Scientist: What surface does this antibody Fv cover on its target?

Colleague: The target is a Streptomyces acyl carrier protein. The patch takes in the first helix, a mid-chain helix end with its adjoining loop, and the C-terminal region, mixing charged side chains with hydrophobic ones. Every structure and binding change here is a computer prediction, not an observation.

Scientist: The target sequence is: MNAIEERIATVLTEQFKIGREAIAADVTFGSLKFDSLVLIELGLILDKEFDIALEDGELAEAMTIRDAADLVAAKGAVL

The starting VH and VL, each numbered sequentially rather than by an antibody scheme, are: VH: EVQLQQSGAELVKPGASVKLSCTASGFTITSHPMHWVKQRPEQGLEWIGRINPRKGSTRYDPKFQGKATITADTSSNSAYLQVSSLTSEDTAVYYCARGNVDSYAMEYWGQGTSVTVSS VL: DIQMTQTTSSLSASLGDRVTISCRASQDIFDALNWYQQKPDGTVKLLIYYADNLASGVPSRFSGSGSGTDYSLTISNLEQEDVATYFCQQIFDRTMTFGGGTKLEIK

Predicted complex (target, then binder):
Amino acid sequence: MNAIEERIATVLTEQFKIGREAIAADVTFGSLKFDSLVLIELGLILDKEFDIALEDGELAEAMTIRDAADLVAAKGAVL
Amino acid sequence: EVQLQQSGAELVKPGASVKLSCTASGFTITSHPMHWVKQRPEQGLEWIGRINPRKGSTRYDPKFQGKATITADTSSNSAYLQVSSLTSEDTAVYYCARGNVDSYAMEYWGQGTSVTVSS
Amino acid sequence: DIQMTQTTSSLSASLGDRVTISCRASQDIFDALNWYQQKPDGTVKLLIYYADNLASGVPSRFSGSGSGTDYSLTISNLEQEDVATYFCQQIFDRTMTFGGGTKLEIK
């Protein structure tokens, strides 16, 4: 996993209590039991973590951790 | 051409504060994170923190939390570093650097500002 | 925070040599590692980003390698202008820590 993927993984472990073993770049949010409301909360956290502006609905259950990292990078993430 | 012009050398007394400036030309600072780096005499580089000037949001190394304050003024195209409660440990050269949004590296560096804390 | 260790603080080599400078992270940083060159006059320049990507305008005799916790900068065909101090930096977490630096001299 790259640096953005790993920062997302850290958010998932620290703020959503997901075990680190359950996180990999090809894991989907749906497989982690994230629904649309939890994904909106994740989006707000990622906005602050990366100084970006995600729209509601841009994070989806079918997306993987890599897909989210690619979206975050495309939004001009600041580390 | 991208340039970062830093303010001149400072001689300051213990317990005072100092505010260093970094003025950008060749780009608008709202487009890039701006970093500050400390280098004590005969020592390595220490990352202090960075600001996203578009949002005003900051990140600091925990060692500098409460010691350093990074700000930006978009109207003057400048970033600033304030170092408070100065001690001899703050005697250093301070660099500003522009972050790259694609590589996340500090690609362009200012010339450095020397700060000497002396009683 | 993440500690970055460059165990060799200085080294001396001859013109034309191949030199390798090492950097070790206290934890996996997933290739989030940059290399910088600081000339004796204080001028700082980016060399390598994300472990093995050559920055714009940097000669191809510089290369980066490594993964996990162990990273290296290699200078092939050493030139006089390569006299400098070399720093690694992790950009994995919010502390963005530098290594202690490795000073390269020509003997």

Does VH Y104S outperform the starting design at binding?

Colleague: No, it is predicted to underperform, so the start stays. The mutation trades an aromatic ring in CDR-H3 for a small polar group. Neither design has a reliable placement on the target, so contacts cannot explain the difference.

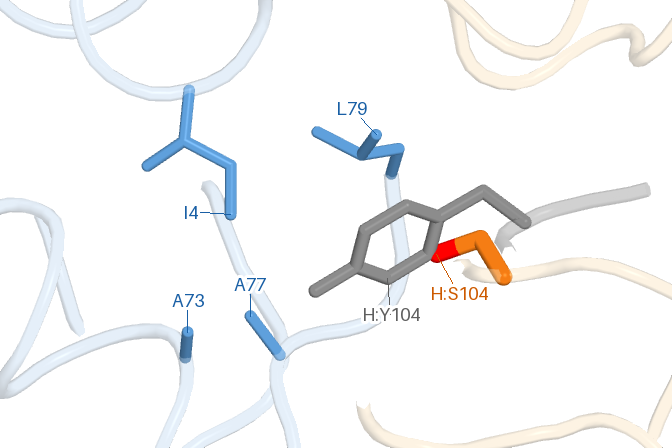
VH Y104S is shown near target I4, A73, A77 and L79, with the old side chain gray, the new one orange and target residues blue. Here and below, any dashes link polar atoms that lie close in one sampled model; the description keeps to bonds found in a majority of the models.

Scientist: Are VH P33I, VH R50K and VL F30S together predicted to strengthen or weaken binding?

Colleague: They are predicted to weaken it, and are dropped. They put a branched side chain in CDR-H1, swap one positive residue for another in CDR-H2 and remove a ring from CDR-L1. The complex remains too uncertain to interpret.

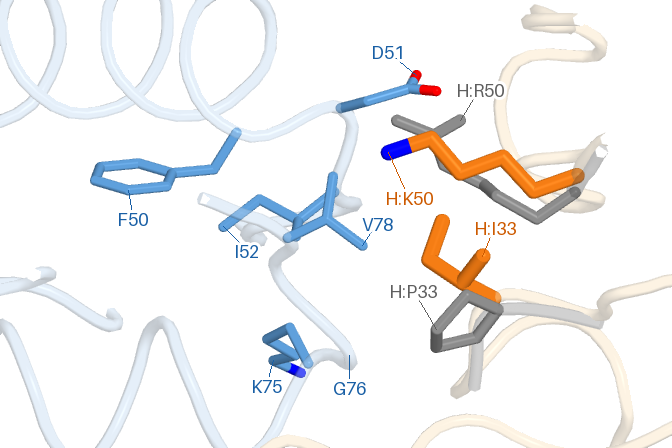
VH R50K and P33I are shown near target D51, I52 and V78, with the old binder overlaid on the new placement.

Scientist: Does VH P33A disrupt association with the target?

Colleague: No, it is predicted to promote association, and becomes the best design so far. The binder now has a well-defined placement, with VH A33 resting against target V78. A methyl group suits that hydrophobic neighbor, and removing proline may also let CDR-H1 settle more comfortably.

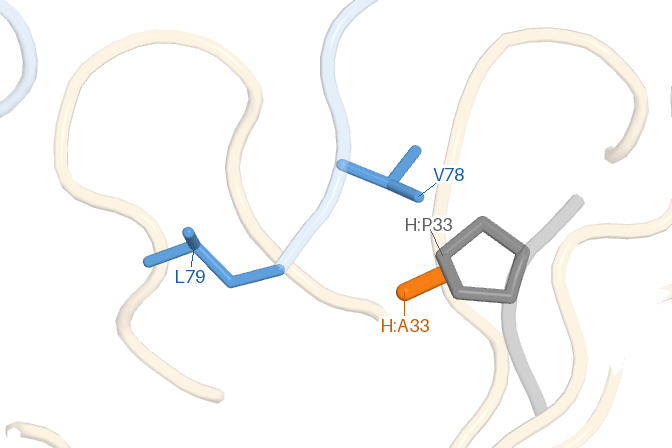
VH P33A is shown beside target V78 and L79.

Scientist: How would binding shift if that design took on VH N52R, VL F30E and VL M96F?

Colleague: It is expected to weaken greatly, so none is kept. Beforehand, VH N52 hydrogen-bonds to target D51 and touches V78, VL F30 lies against target T10 and E14, and VL M96 in CDR-L3 meets target L79. Afterward, no clear binding arrangement remains. Glutamate near target E14 could be repelled, and the larger residues could crowd the tail, but these effects cannot be separated.

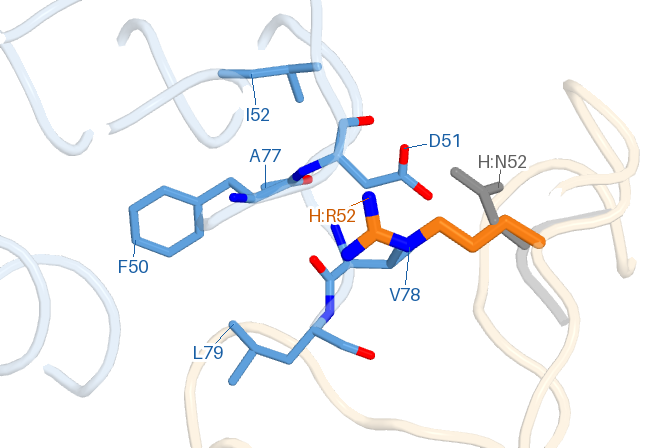
VH N52R is shown near target D51, V78 and L79, with the variant overlaid on the earlier design's placement.

Scientist: Does a design with VH N52A, VH Y104V and VL I91L outperform the best design so far?

Colleague: No, it is predicted to do far worse, and is set aside. Alanine cannot make the asparagine's hydrogen bond to target D51. Valine offers less surface than the tyrosine spanning target I4, A77, V78 and L79. VL I91 in CDR-L3 bonds to target R7 through its backbone, which leucine could in principle preserve, but the new complex is too uncertain to tell.

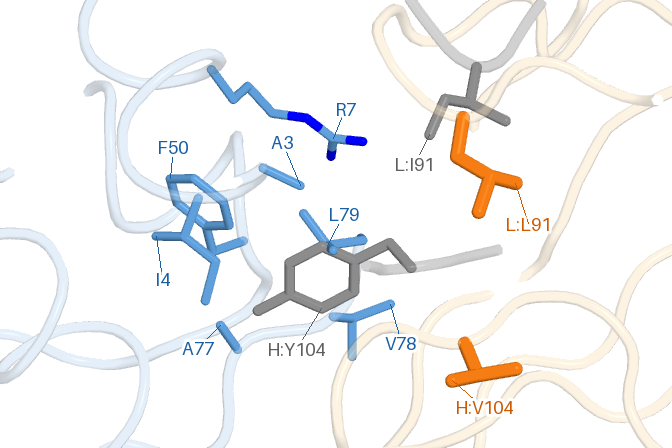
VH Y104V and VL I91L are shown with target I4, R7, A77, V78 and L79.

Scientist: Is VH N100S predicted to strengthen or weaken binding?

Colleague: Neither; predicted binding stays about the same, so asparagine stays. Neither side chain makes lasting contact with the target from this CDR-H3 position, which may be why the exchange matters little.

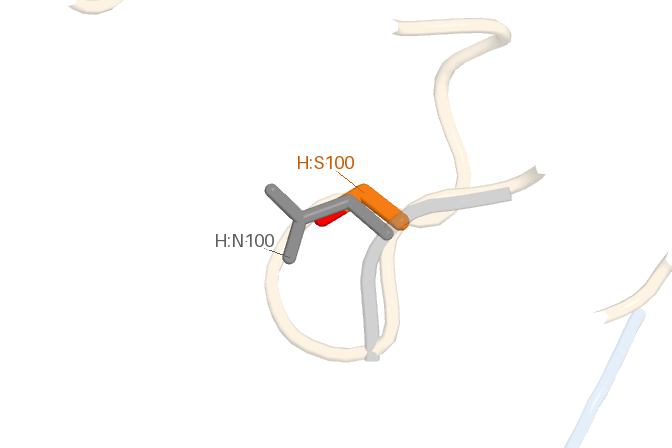
VH N100S is shown with no target residue close enough to draw.

Scientist: Do VH S57Y and VL R94W disrupt association?

Colleague: Yes, severely in the prediction, so both are dropped. VH S57 in CDR-H2 hydrogen-bonds to target D51, while VL R94 in CDR-L3 only grazes target K48. With the two aromatics, the binder has no dependable placement. Tyrosine may be too long to replace serine's bond, though the tryptophan could also be responsible.

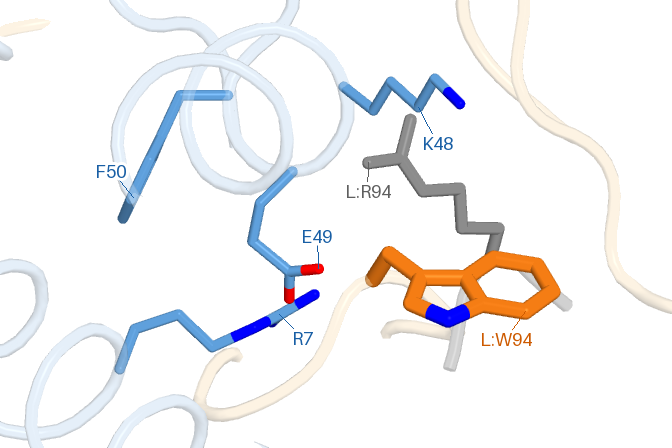
VL R94W is shown near target R7, K48, E49 and F50.

Scientist: How would binding shift with VH Y104F and VL Y50I?

Colleague: It is expected to strengthen, making this the best design so far. VH F104 keeps the tyrosine's contacts with target I4, A77, V78 and L79 and adds target A3 and F50. Shedding the hydroxyl plausibly suits such a hydrophobic pocket. In CDR-L2, VL I50 still touches target A3 but loses E6, and VL F92 stops leaning on target T10. Since the mutations come together, neither earns the credit alone.

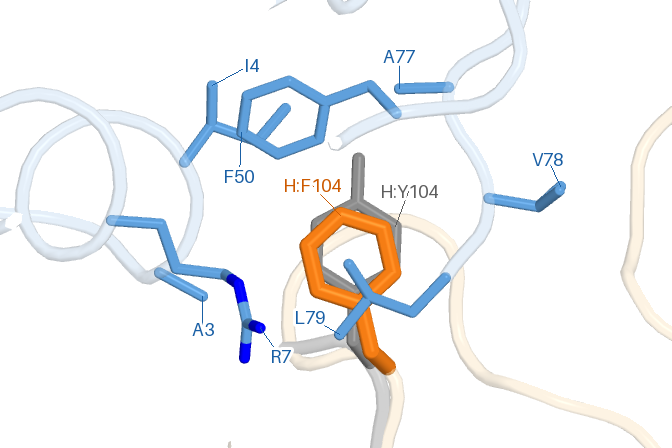
VH Y104F is shown among target A3, I4, F50, A77, V78 and L79.

Scientist: Does adding VH S31D and VH S57T outperform that design?

Colleague: No, the two are predicted to perform alike, and the pair is not carried forward. VH position 31 in CDR-H1 has no persistent target contact either way. Threonine at VH 57 retains a short hydroxyl side chain and the hydrogen bond to target D51, which probably explains its tolerance.

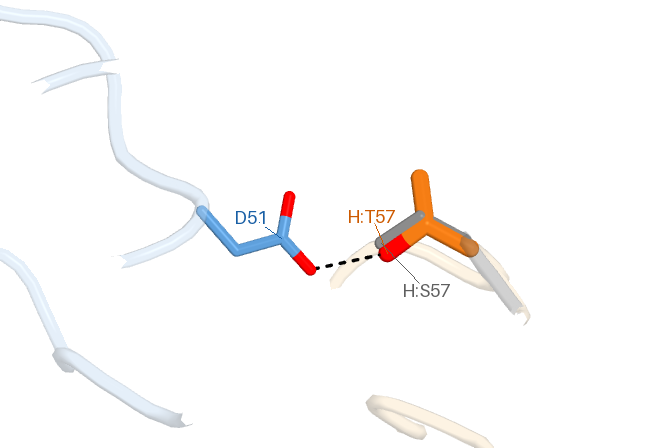
VH S57T is shown beside target D51.

Scientist: Is VH S57K predicted to strengthen or weaken binding?

Colleague: It is predicted to weaken it sharply, so serine stays. A lysine near target D51 sounds attractive, but the arrangement that held serine's hydrogen bond gives way to an uncertain one. Lysine may be too long here, or unwelcome in a CDR-H2 already rich in positive charge.

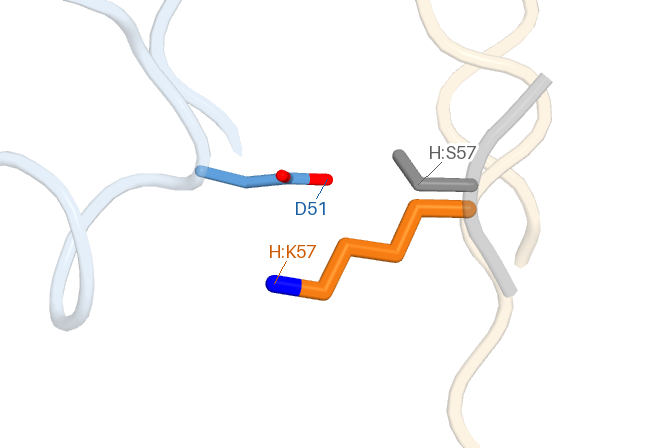
VH S57K is shown beside target D51.

Scientist: Do VH S57T, VH F104G and VL I91S disrupt association?

Colleague: Yes, modelled association suffers heavily, and none is kept. The binder no longer settles convincingly. Glycine removes the whole ring from the hydrophobic pocket, and serine at VL 91 might unsettle the backbone that bonds to target R7. Those two are likelier causes than the threonine, which is tolerated alongside VH S31D.

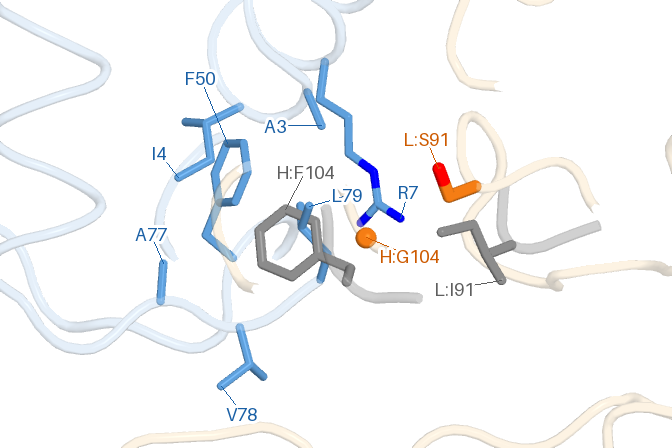
VH F104G and VL I91S are shown with target I4, R7, F50, V78 and L79.

Scientist: How would binding shift with VH N100S, VH D102E and VL I50Y?

Colleague: It is expected to strengthen, and all three enter the best design so far. The restored VL Y50 reaches target E6 as well as A3, and VH F104 gains contact with target R7. In CDR-H3, VH S100 still has no regular partner, and VH E102 only brushes target A3, as aspartate does. The broader packing may help, but the cause is not isolated.

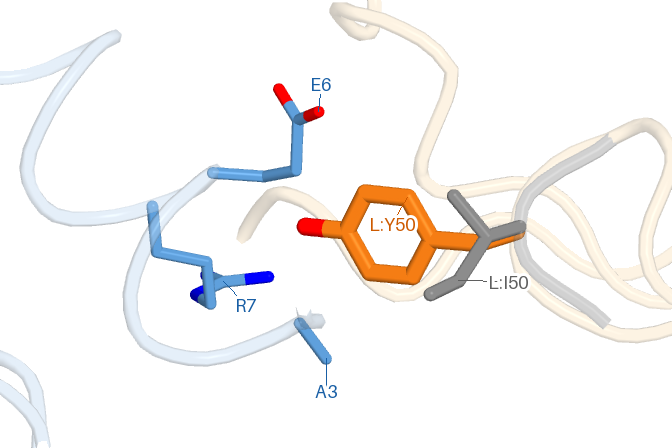
VL I50Y is shown near target A3, E6 and R7.

Scientist: Does a design with VH V101W and VH S103M outperform that one?

Colleague: No, it is predicted to underperform by a wide margin, and is discarded. Where valine skims target I4, VH W101 presses against I4 and A73, while VH position 103 remains at the fringe of target A3. However, VH F104 loses target A77 and V78. Extra bulk in CDR-H3 may buy new contacts at the cost of more useful ones.

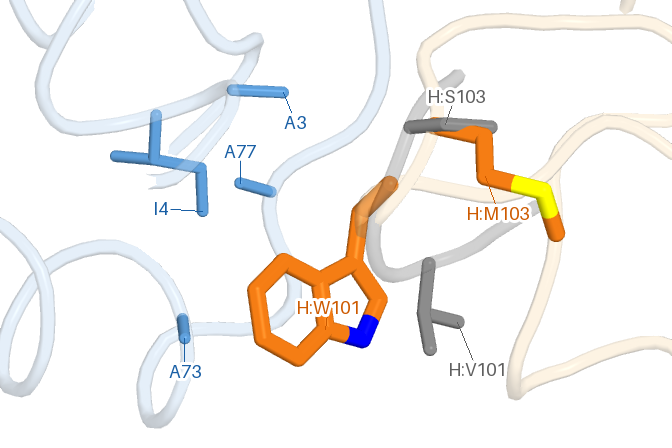
VH V101W and S103M are shown near target A3, I4, A73 and A77.

Scientist: Are VH N52L and VL M96R predicted to strengthen or weaken binding?

Colleague: They are predicted to weaken it greatly, and both are dropped. The complex becomes poorly defined. Leucine cannot reproduce the hydrogen bond from VH N52 to target D51, and arginine puts a charge where methionine meets the hydrophobic target L79. Either could be costly.

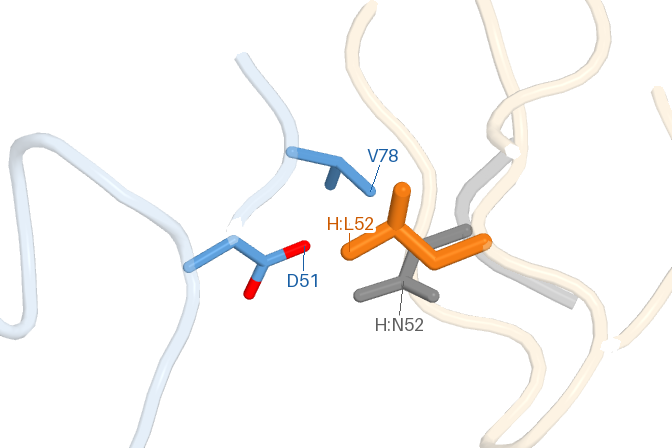
VH N52L is shown near target D51 and V78, with the variant overlaid on the earlier design's placement.

Scientist: Does VH R59E disrupt association?

Colleague: Yes, the predicted disruption is large, so arginine stays. From CDR-H2, VH R59 hydrogen-bonds to the backbone of target K48 and L79. Glutamate cannot donate those bonds and finds no stable partner. VH R50 also loses its bond to the target L79 backbone, and VH F104 loses target A77 and V78. New contacts from VH A33 to target L79, and from VH V101 to target I4 and A77, apparently do not compensate.

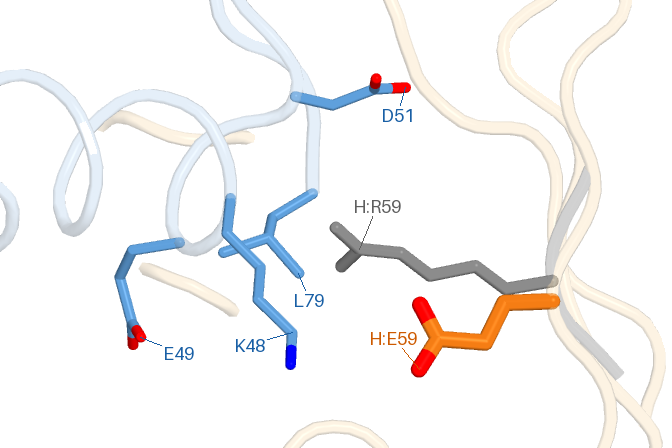
VH R59E is shown near target K48, E49, D51 and L79.

Scientist: How would binding shift with VL Y50R?

Colleague: It is expected to stay about the same, and tyrosine is retained. Arginine keeps contact with target A3 but not E6, despite their opposite charges, and VH F104 loses target R7. Those two contacts therefore seem dispensable, which cautions against crediting them for the earlier gain.

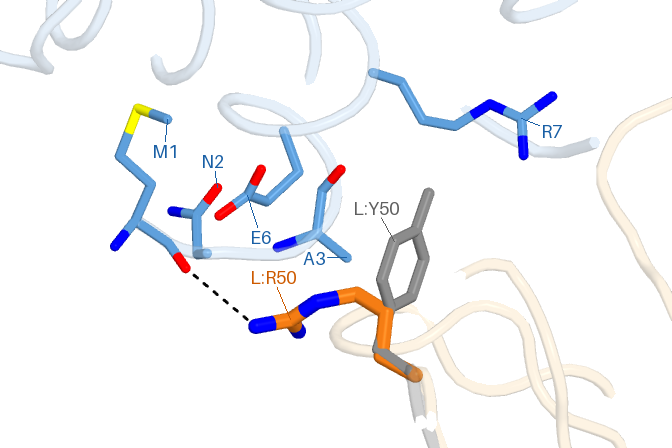
VL Y50R is shown near target M1, N2, A3, E6 and R7.

Scientist: Which design comes out best overall?

Colleague: The one carrying VH P33A, N100S, D102E and Y104F, with VL back at its starting sequence. It is predicted to bind far better than the start, with a confidently modelled interface.

Its sequence is: VH: EVQLQQSGAELVKPGASVKLSCTASGFTITSHAMHWVKQRPEQGLEWIGRINPRKGSTRYDPKFQGKATITADTSSNSAYLQVSSLTSEDTAVYYCARGSVESFAMEYWGQGTSVTVSS VL: DIQMTQTTSSLSASLGDRVTISCRASQDIFDALNWYQQKPDGTVKLLIYYADNLASGVPSRFSGSGSGTDYSLTISNLEQEDVATYFCQQIFDRTMTFGGGTKLEIK

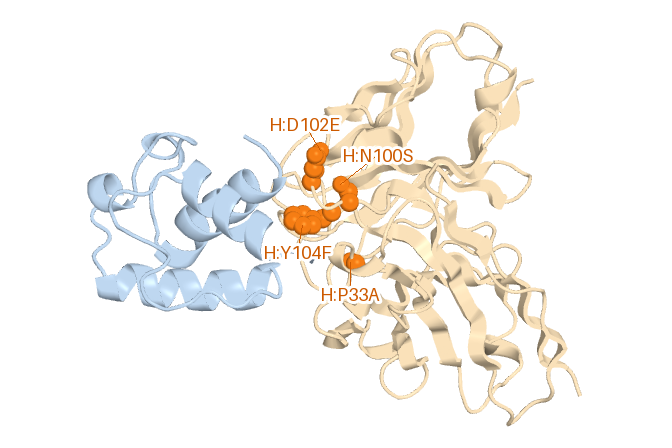
The whole final complex is shown with the target pale blue, the binder pale orange and side chains that differ from the start as orange spheres.

Scientist: So what does this target want from a binder?

Colleague: The predictions favor a hydrophobic center with a polar rim. At the center, VH 104 needs an aromatic ring, phenylalanine in the best design, between the target's first helix and its tail. A small alanine at VH 33, the only mutation that helps on its own, meets target V78, and VL M96 covers target L79.

On the rim, VH R50 and K55 form salt bridges with target D51, while VH N52 and a short hydroxyl at VH 57, serine or threonine, hydrogen-bond to it. Arginines also hold the target backbone: VH R50 at L79, VH R54 at K75, and VH R59 at K48 and L79. Along the first helix, VL F30 covers target T10 and E14, the VL I91 and F92 backbones bond to target R7, and VL 50 accepts tyrosine or arginine.

The predictions argue against lysine at VH 57, reversing the charge at VH 59 and removing the ring at VH 104. From combined mutations only, they also discourage replacing VH N52 or VL M96, and adding bulk at VH 101 and 103.